# Fitting helices to the strands of a cellulose binding domain

A flat protein surface poses an awkward chemical problem. Its exposed aromatic rings offer something to pack against, but the polar groups between them are comfortable in water, and a binder that covers them has to replace the hydrogen bonds they lose. Our target, a cellulose binding domain-containing protein from an uncultured Acetatifactor species, presents just such a mixture on its strands and neighboring loops.

The target: MVTAKVVTSWESGGATYFQYDLTLSNETDTRQDGWTIRLTFSSDITLQNGWNGNYEVNGNVLTISSMDYNAKIEKGGSVDDVGFVIQTDADCTLGN

The starting design, an 87-residue minibinder: GRIYTINEVVEFFARLQPIMQKHLSPESHRRFIRFQKRFLERYARRGGEVSEEELEREFTELLRRIALYERNSDMLDELMEIWFRLR

This is the structural model for those sequences.
Amino acid sequence: MVTAKVVTSWESGGATYFQYDLTLSNETDTRQDGWTIRLTFSSDITLQNGWNGNYEVNGNVLTISSMDYNAKIEKGGSVDDVGFVIQTDADCTLGN
Amino acid sequence: GRIYTINEVVEFFARLQPIMQKHLSPESHRRFIRFQKRFLERYARRGGEVSEEELEREFTELLRRIALYERNSDMLDELMEIWFRLR
């Protein structure tokens, strides 16, 4: 399960910026080994910074995949230090 | 002192990120992430401007803690050079 939350937002130079935190929870009975997350926004984004994952942007879609050190998520475990900063339009929202 | 825009600080943190990810233990990397998140949250509330004095003080404290954990002088030199270019 993936939970995405806006931690902070601000405006600068006519653009809007959002800092997102992600939590990835393994609520299954088996260990997860490797993960990929796709986040679709309502408009195109520009990645400013991202941590604890491999990030790729294609228009309004941000793809995040595991690093070697956080690819394994034990039963009942979570990864909660993945996050990023994006530049967006003011009314950009994260869809599901 | 000089006032940085929050975007200049985000760019500074982005230039540090690959160095931190490559060289730091998980604990030190987590400390760096918390450091940048704290700064962004504080300065977003304060209208998006970051004082040089405040950033320098807190970044120096971060480097001191990392030096205690990592014992990697080449990495510390790289981090200091990025800081000097920002100033």

The binder faces the site with its first two helices. Each round edits the running best and is compared with it. All structures and binding changes here are computed predictions, unconfirmed by measurement.

## Round 1

Problem: What happens with glutamate in place of the binder's Ala14 and threonine in place of Lys37?

Solution: Computed binding goes down. Ala14 originally packs against the target's Asn49, while Lys37 lies against target Gln19 and Trp51 and forms a salt bridge with Asp21. Threonine is short and uncharged, and glutamate may crowd Asn49. The variant has no reliably modelled position on the target, so these explanations are inferences.

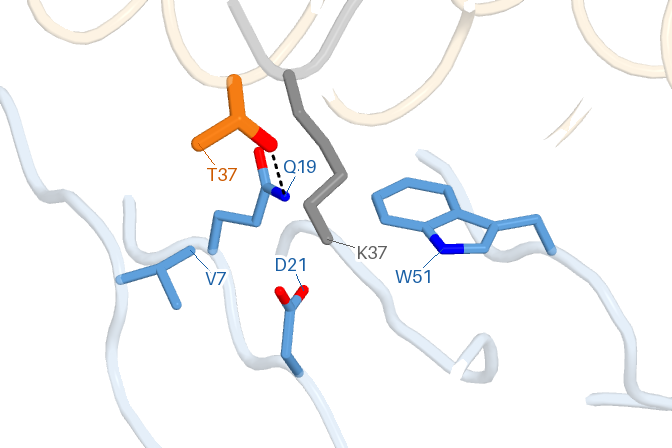
Threonine in place of Lys37 near target Gln19, Asp21 and Trp51, with the old side chain gray, the new one orange and target residues blue. These views use one predicted model apiece and draw its polar contacts as dashes; only those that persist from model to model count as bonds in the text.

## Round 2

Problem: How does the binder's second helix take leucine in place of Ile33, valine in place of Leu40 and lysine in place of Glu41?

Solution: The predicted loss is large. Ile33 normally rests on the target's Trp51, whereas Leu40 and Glu41 only graze the target. Changing the branching at 33 or shortening 40 could loosen the fit, but the model cannot place this variant dependably.

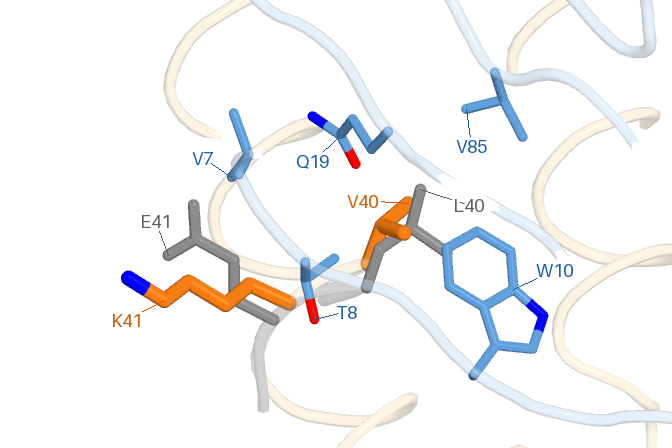
Valine in place of Leu40 and lysine in place of Glu41, with target Thr8, Trp10, Gln19 and Val85.

## Round 3

Problem: What comes of proline in place of the binder's Ile6 and arginine in place of Gln36?

Solution: This is expected to be a much weaker binder. Ile6 packs on the target's Trp10, and Gln36 hydrogen bonds to its Asn49. Proline can disturb a helix, and arginine is longer than glutamine and charged. Either might explain why no convincing complex emerges.

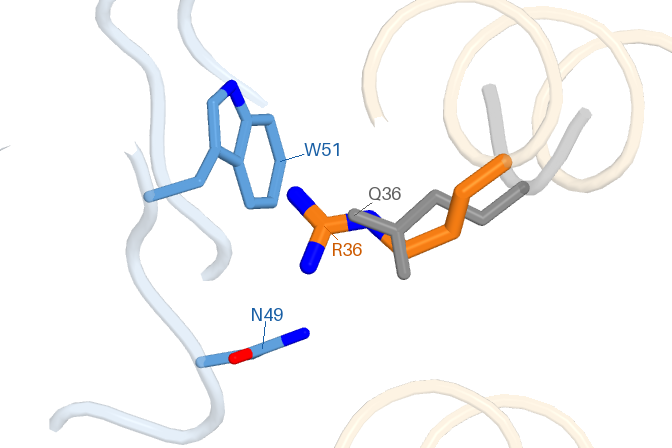
Arginine in place of Gln36 near target Asn49 and Trp51, with the variant laid onto the earlier design's pose.

## Round 4

Problem: How does the binder fare with leucine in place of Val10 and aspartate in place of Ala14?

Solution: The result is a predicted loss, with an uncertain arrangement. The original small side chains sit against the target's Trp10 and Asn49, respectively. Both replacements are larger, and position 14 again gains a negative charge, so this helix face may have little room to spare.

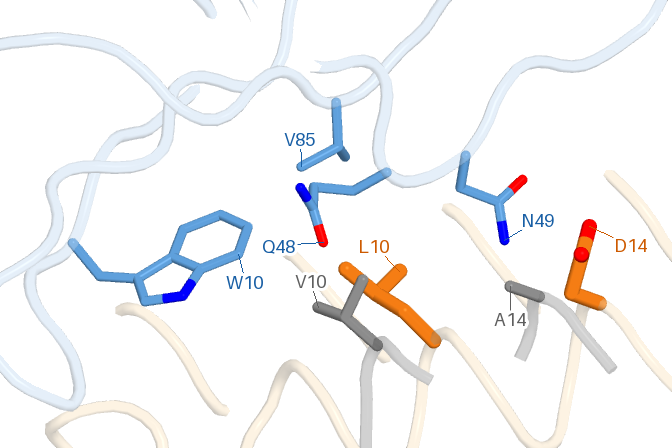
Leucine in place of Val10 and aspartate in place of Ala14, beside target Trp10, Gln48, Asn49 and Val85.

## Round 5

Problem: What about arginine in place of the binder's Gln36, paired with isoleucine in place of Leu40?

Solution: Computed binding falls sharply, and the docking is unreliable. Leu40 only brushes the target's Thr8, Trp10 and Gln19, while Gln36 supplies the hydrogen bond to its Asn49. Arginine at 36 is shared with round 3, which makes it a suspect, though it is never tested alone.

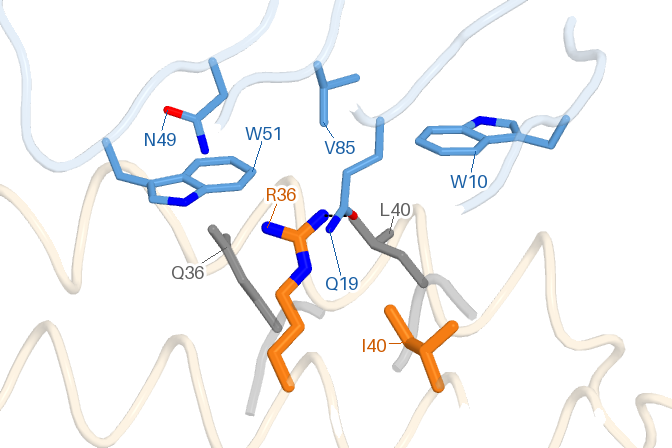
Arginine in place of Gln36 and isoleucine in place of Leu40, with target Trp10, Gln19, Asn49 and Trp51.

## Round 6

Problem: What follows from asparagine in place of the binder's Gln21 and aspartate in place of Glu41?

Solution: The model predicts a large loss. Each edit keeps the functional group and removes one carbon. Gln21 only skims the target's Asn52, Met67 and Tyr69, and Glu41 its Thr8. Such faint contacts do not explain the drop, and the variant offers no trustworthy pose to inspect.

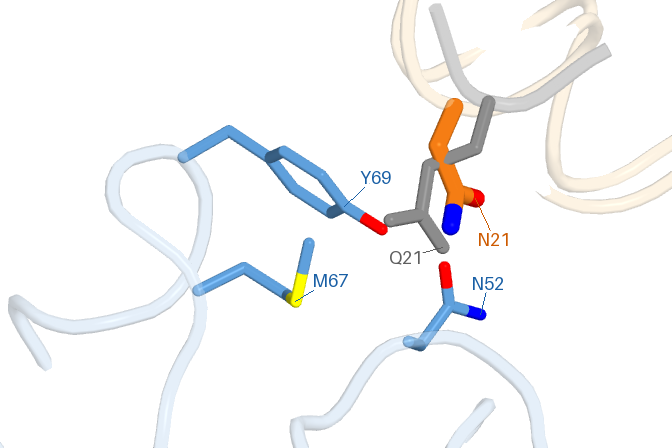
Asparagine in place of Gln21, near target Asn52, Met67 and Tyr69.

## Round 7

Problem: What happens to the binder with phenylalanine in place of Gln17, leucine in place of His29 and isoleucine in place of Gln36?

Solution: It is expected to be a weaker binder, and its placement is unclear. The original polar residues line the target's stretch from Asn49 to Asn52, with only Gln36 firmly engaged. None of the new side chains can hydrogen bond, which may leave the target's amides short of partners.

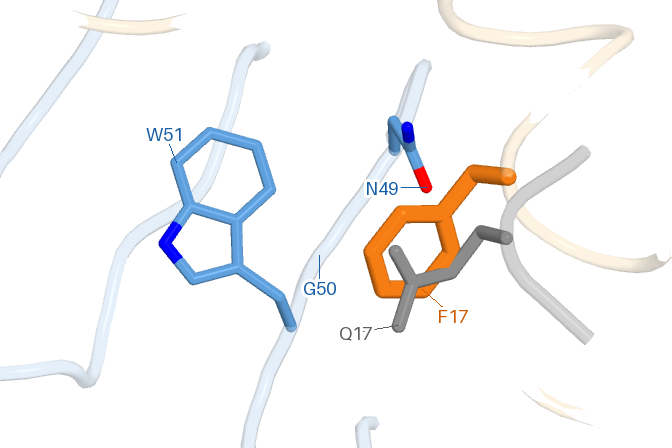
Phenylalanine in place of Gln17, alongside target Asn49, Gly50 and Trp51.

## Round 8

Problem: How does the binder respond to leucine in place of Asn7 and phenylalanine in place of Lys37?

Solution: Computed binding goes down steeply, and no credible docking remains. Asn7 hydrogen bonds to the target's Trp10, Ser12 and Tyr17, and Lys37 pairs with its Asp21. Hydrophobic side chains can do neither job, so the edits probably remove polar anchors from both helices.

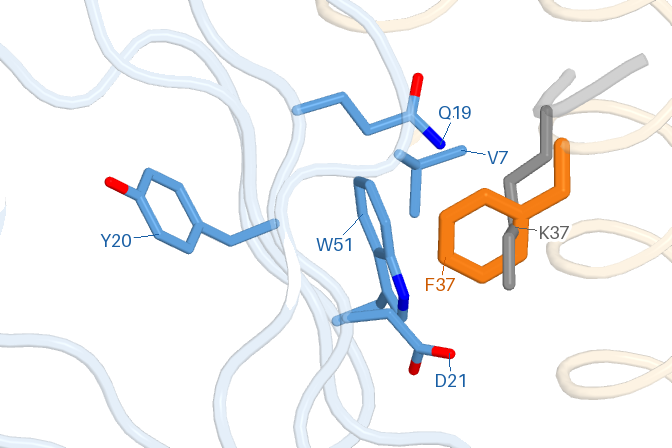
Phenylalanine in place of Lys37, with target Gln19, Asp21 and Trp51.

## Round 9

Problem: What is the effect of lysine in place of the binder's Ile6 and valine in place of Glu41?

Solution: Predicted binding weakens. Lysine puts a flexible, charged chain where isoleucine covers the target's Trp10. Valine removes little contact, but it suits a helix less well than glutamate. With the complex poorly defined, either could be responsible.

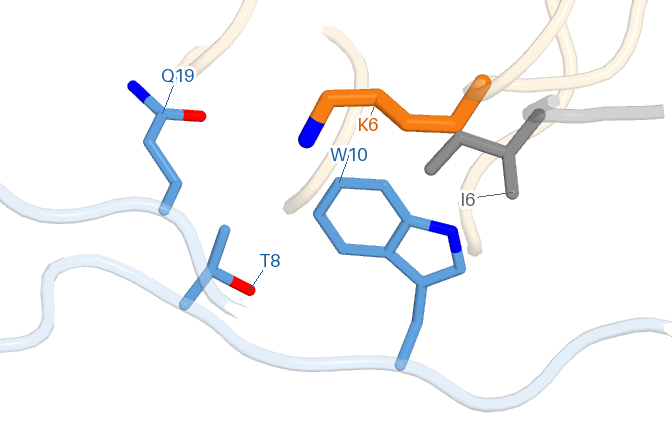
Lysine in place of Ile6, near target Thr8, Trp10 and Gln19.

## Round 10

Problem: What do phenylalanine in place of Ile6, tryptophan in place of Asn7 and aspartate in place of Glu41 do to the binder?

Solution: They bring a large predicted loss and no dependable pose. Two bulky rings now occupy neighboring positions that faced the target's Trp10. They may crowd it, and tryptophan is unlikely to reproduce Asn7's hydrogen bonds. Aspartate at 41, also present in round 6, could contribute.

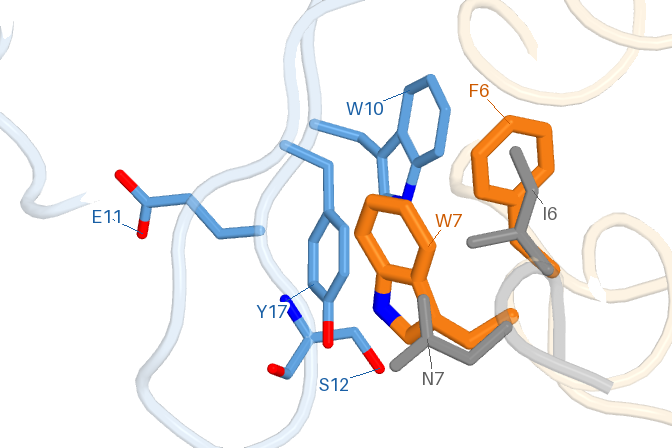
Tryptophan in place of Asn7 and phenylalanine in place of Ile6 near target Trp10, Ser12 and Tyr17, laid onto the earlier design's pose.

## Round 11

Problem: Where do serine in place of Asn7 and leucine in place of Gln36 leave the binder?

Solution: Computed binding goes down, and the binding mode is in doubt. Serine is polar but may be too short to span Asn7's partners on the target. Leucine cannot keep Gln36's hydrogen bond to target Asn49.

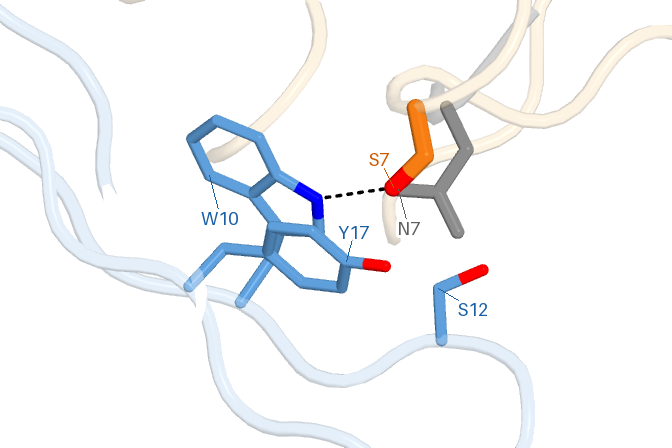
Serine in place of Asn7, with target Trp10, Ser12 and Tyr17.

## Round 12

Problem: How does the binder do with phenylalanine in place of Ile6, histidine in place of Gln36 and asparagine in place of Leu40?

Solution: A much weaker binder is expected, with no settled position. The edits change the packing on target Trp10, alter the hydrogen bond partner of target Asn49 and make position 40 polar. Their effects cannot be separated. The starting design is still the running best.

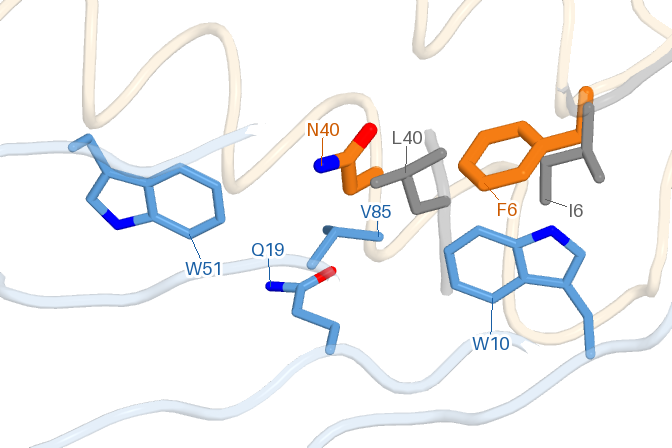
Asparagine in place of Leu40 and phenylalanine in place of Ile6, near target Trp10, Gln19, Trp51 and Val85.

## Round 13

Problem: What does arginine in place of Pro26 do in the binder's second helix?

Solution: It gives a large predicted gain. Proline makes no lasting contact with the target, whereas arginine reaches the loop residue Tyr69, packing against it and forming a hydrogen bond. A long chain with a flat, charged tip suits a tyrosine, and probably adds an anchor at the edge of the site. This lone edit earns the credit, and Arg26 joins the running best.

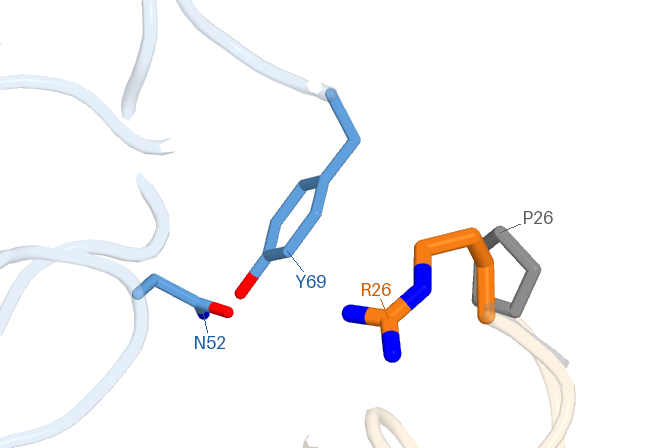
Arginine in place of Pro26, with target Asn52 and Tyr69.

## Round 14

Problem: What happens with glycine in place of the binder's Ala44?

Solution: Computed binding drops a long way. Alanine's methyl group packs on the target's Trp10, and glycine scarcely reaches the ring. Glycine also makes a helix more flexible, so the cost probably combines lost packing with lost rigidity. Ala44 stays.

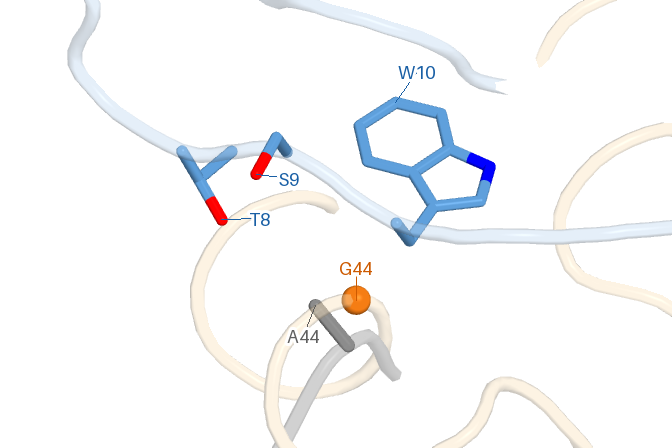
Glycine in place of Ala44, beside target Thr8, Ser9 and Trp10.

## Round 15

Problem: What comes of tyrosine in place of the binder's Leu40 and lysine in place of Glu41?

Solution: This is expected to be a stronger binder. Where leucine only grazes the surface, tyrosine packs on the target's Trp10, Gln19 and Val85. Lys41, like the glutamate before it, just brushes target Thr8. The ring filling a gap is the likelier cause, although the edits are not separated.

Elsewhere, binder Gln17 and Lys37 gain packing on target Asn49 and Gln19, respectively, while binder Gln21 lets go of Tyr69 and Gln36 comes off Trp51. Both edits are carried forward.

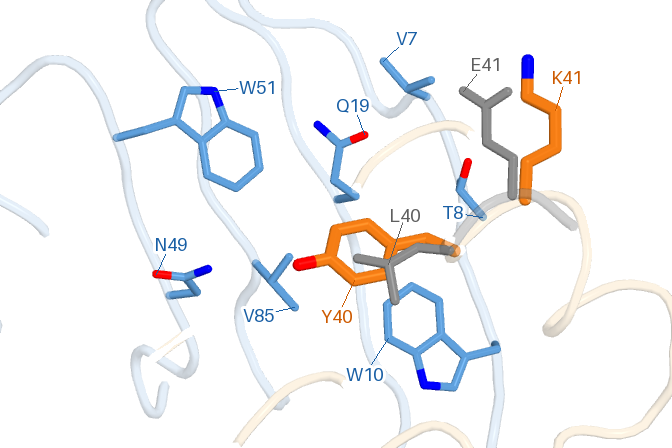
Tyrosine in place of Leu40 and lysine in place of Glu41, with target Thr8, Trp10, Gln19 and Val85.

## Round 16

Problem: How does the binder fare with histidine in place of Gln17, tyrosine in place of Gln21 and glutamate in place of Arg26?

Solution: The predicted loss is large, and the pose becomes unreliable. In the running best, Gln17 packs on target Asn49, and Gln21 touches target Met67 and hydrogen bonds to the backbone of Asn52. Rigid rings may fit these spots poorly, while glutamate removes the arginine that holds target Tyr69.

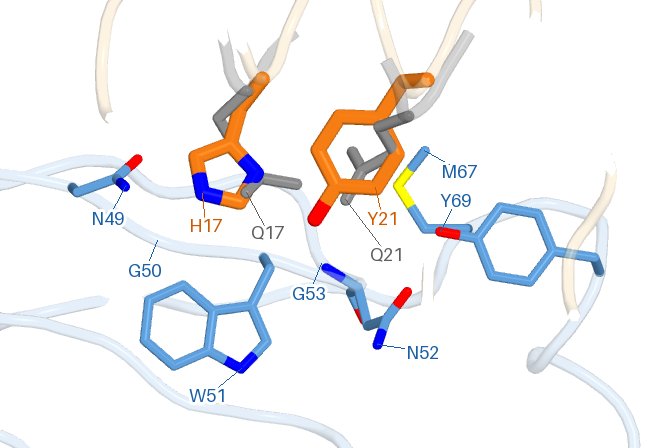
Tyrosine in place of Gln21 and histidine in place of Gln17 near target Asn49, Asn52 and Met67, laid onto the earlier design's pose.

## Round 17

Problem: What results from leucine in place of the binder's Lys37 and arginine in place of Tyr40?

Solution: Computed binding goes far down. Leu37 packs on target Thr8, giving up the Asp21 salt bridge and the packing on Gln19 and Trp51. Arg40 still touches target Trp10 and hydrogen bonds to Gln19, but leaves Val85.

The binder seems to shift. Its Arg26 and Arg30 form salt bridges with target Asp81 and Asp80, while the hydrogen bonds from Arg26 to Tyr69 and Gln36 to Asn49 vanish. The new charge pairs apparently cannot make up for the lost fit.

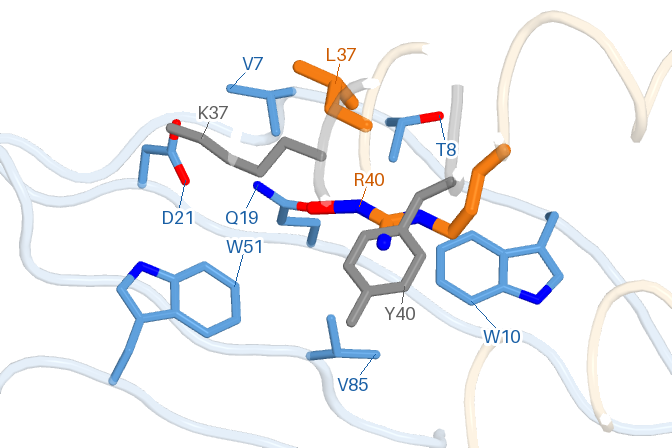
Arginine in place of Tyr40 and leucine in place of Lys37, with target Thr8, Trp10, Gln19, Asp21 and Trp51.

## Round 18

Problem: What about aspartate in place of the binder's Arg26, leucine in place of His29 and valine in place of Gln36?

Solution: A far weaker binder is predicted, without a believable docking. In the running best, these residues hydrogen bond to the target's Tyr69, Asn52 and Asn49, respectively. Aspartate probably lacks the reach, and the other two replacements have no polar group. The running best is unchanged.

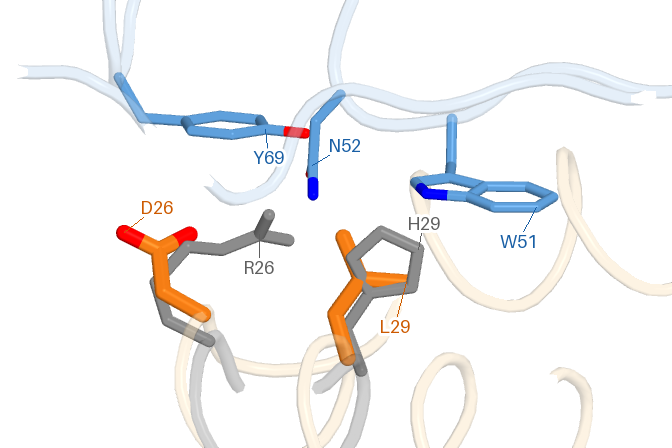
Aspartate in place of Arg26 and leucine in place of His29 near target Trp51, Asn52 and Tyr69, laid onto the earlier design's pose.

## Round 19

Problem: What happens to the binder with leucine in place of Ile6, methionine in place of Phe12 and glutamate in place of Arg45?

Solution: Computed binding goes up. Leucine keeps isoleucine's packing on target Trp10, and positions 12 and 45 make no steady target contact before or after. Binder Val10 gains packing on target Gln48 and Val85, and Gln17 trades packing on Asn49 for a hydrogen bond. Binder Asn7 and Gln21 lose their hydrogen bonds to target Trp10 and the Asn52 backbone, respectively.

The first helix may have settled differently, but the contacts do not reveal which edit helps. All three are kept.

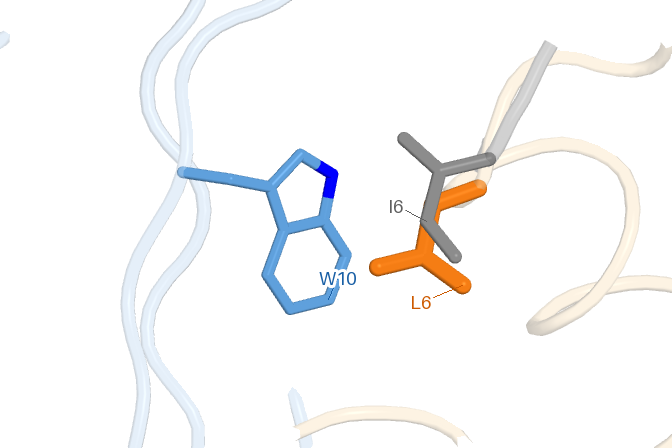
Leucine in place of Ile6, beside target Trp10.

## What this target wants from a binder

The best design overall comes from round 19 and carries Leu6, Met12, Arg26, Tyr40, Lys41 and Glu45. It is expected to be a much stronger binder than the start, and its interface is modelled with confidence.

The final design: GRIYTLNEVVEMFARLQPIMQKHLSRESHRRFIRFQKRFYKRYAERGGEVSEEELEREFTELLRRIALYERNSDMLDELMEIWFRLR

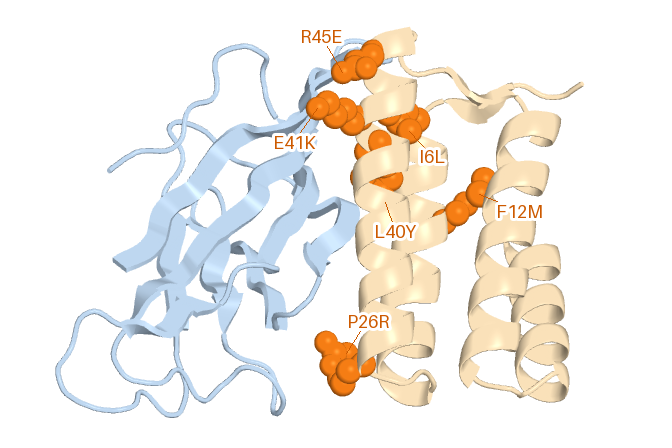
The whole final complex, with the target pale blue, the binder pale orange and side chains that differ from the start as orange spheres.

The predictions favor aliphatic side chains on the target's tryptophans: binder Leu6, Val10 and Ala44 on Trp10, and Ile33 on Trp51. They also favor a tyrosine at binder position 40, which in the final model packs on target Trp51 and Val85 and hydrogen bonds to Asn49.

Around this packing, the favored design matches polar groups with polar partners. Binder Asn7 hydrogen bonds to target Ser12 and rests on Tyr17. Binder Gln17 and Gln36 hydrogen bond to target Asn49, with the small Ala14 tucked against it, and Lys37 pairs with target Asp21. At the loops, binder Gln21 packs on target Met67 and Tyr69, while Arg26 lies against Tyr69 and now hydrogen bonds to Asn52.

The predictions disfavor glycine at binder position 44, acids at 14 or 26, and hydrophobic replacements at 7, 36 or 37. Only arginine at 26 and glycine at 44 are tested alone, so the other preferences are inferred from combined edits.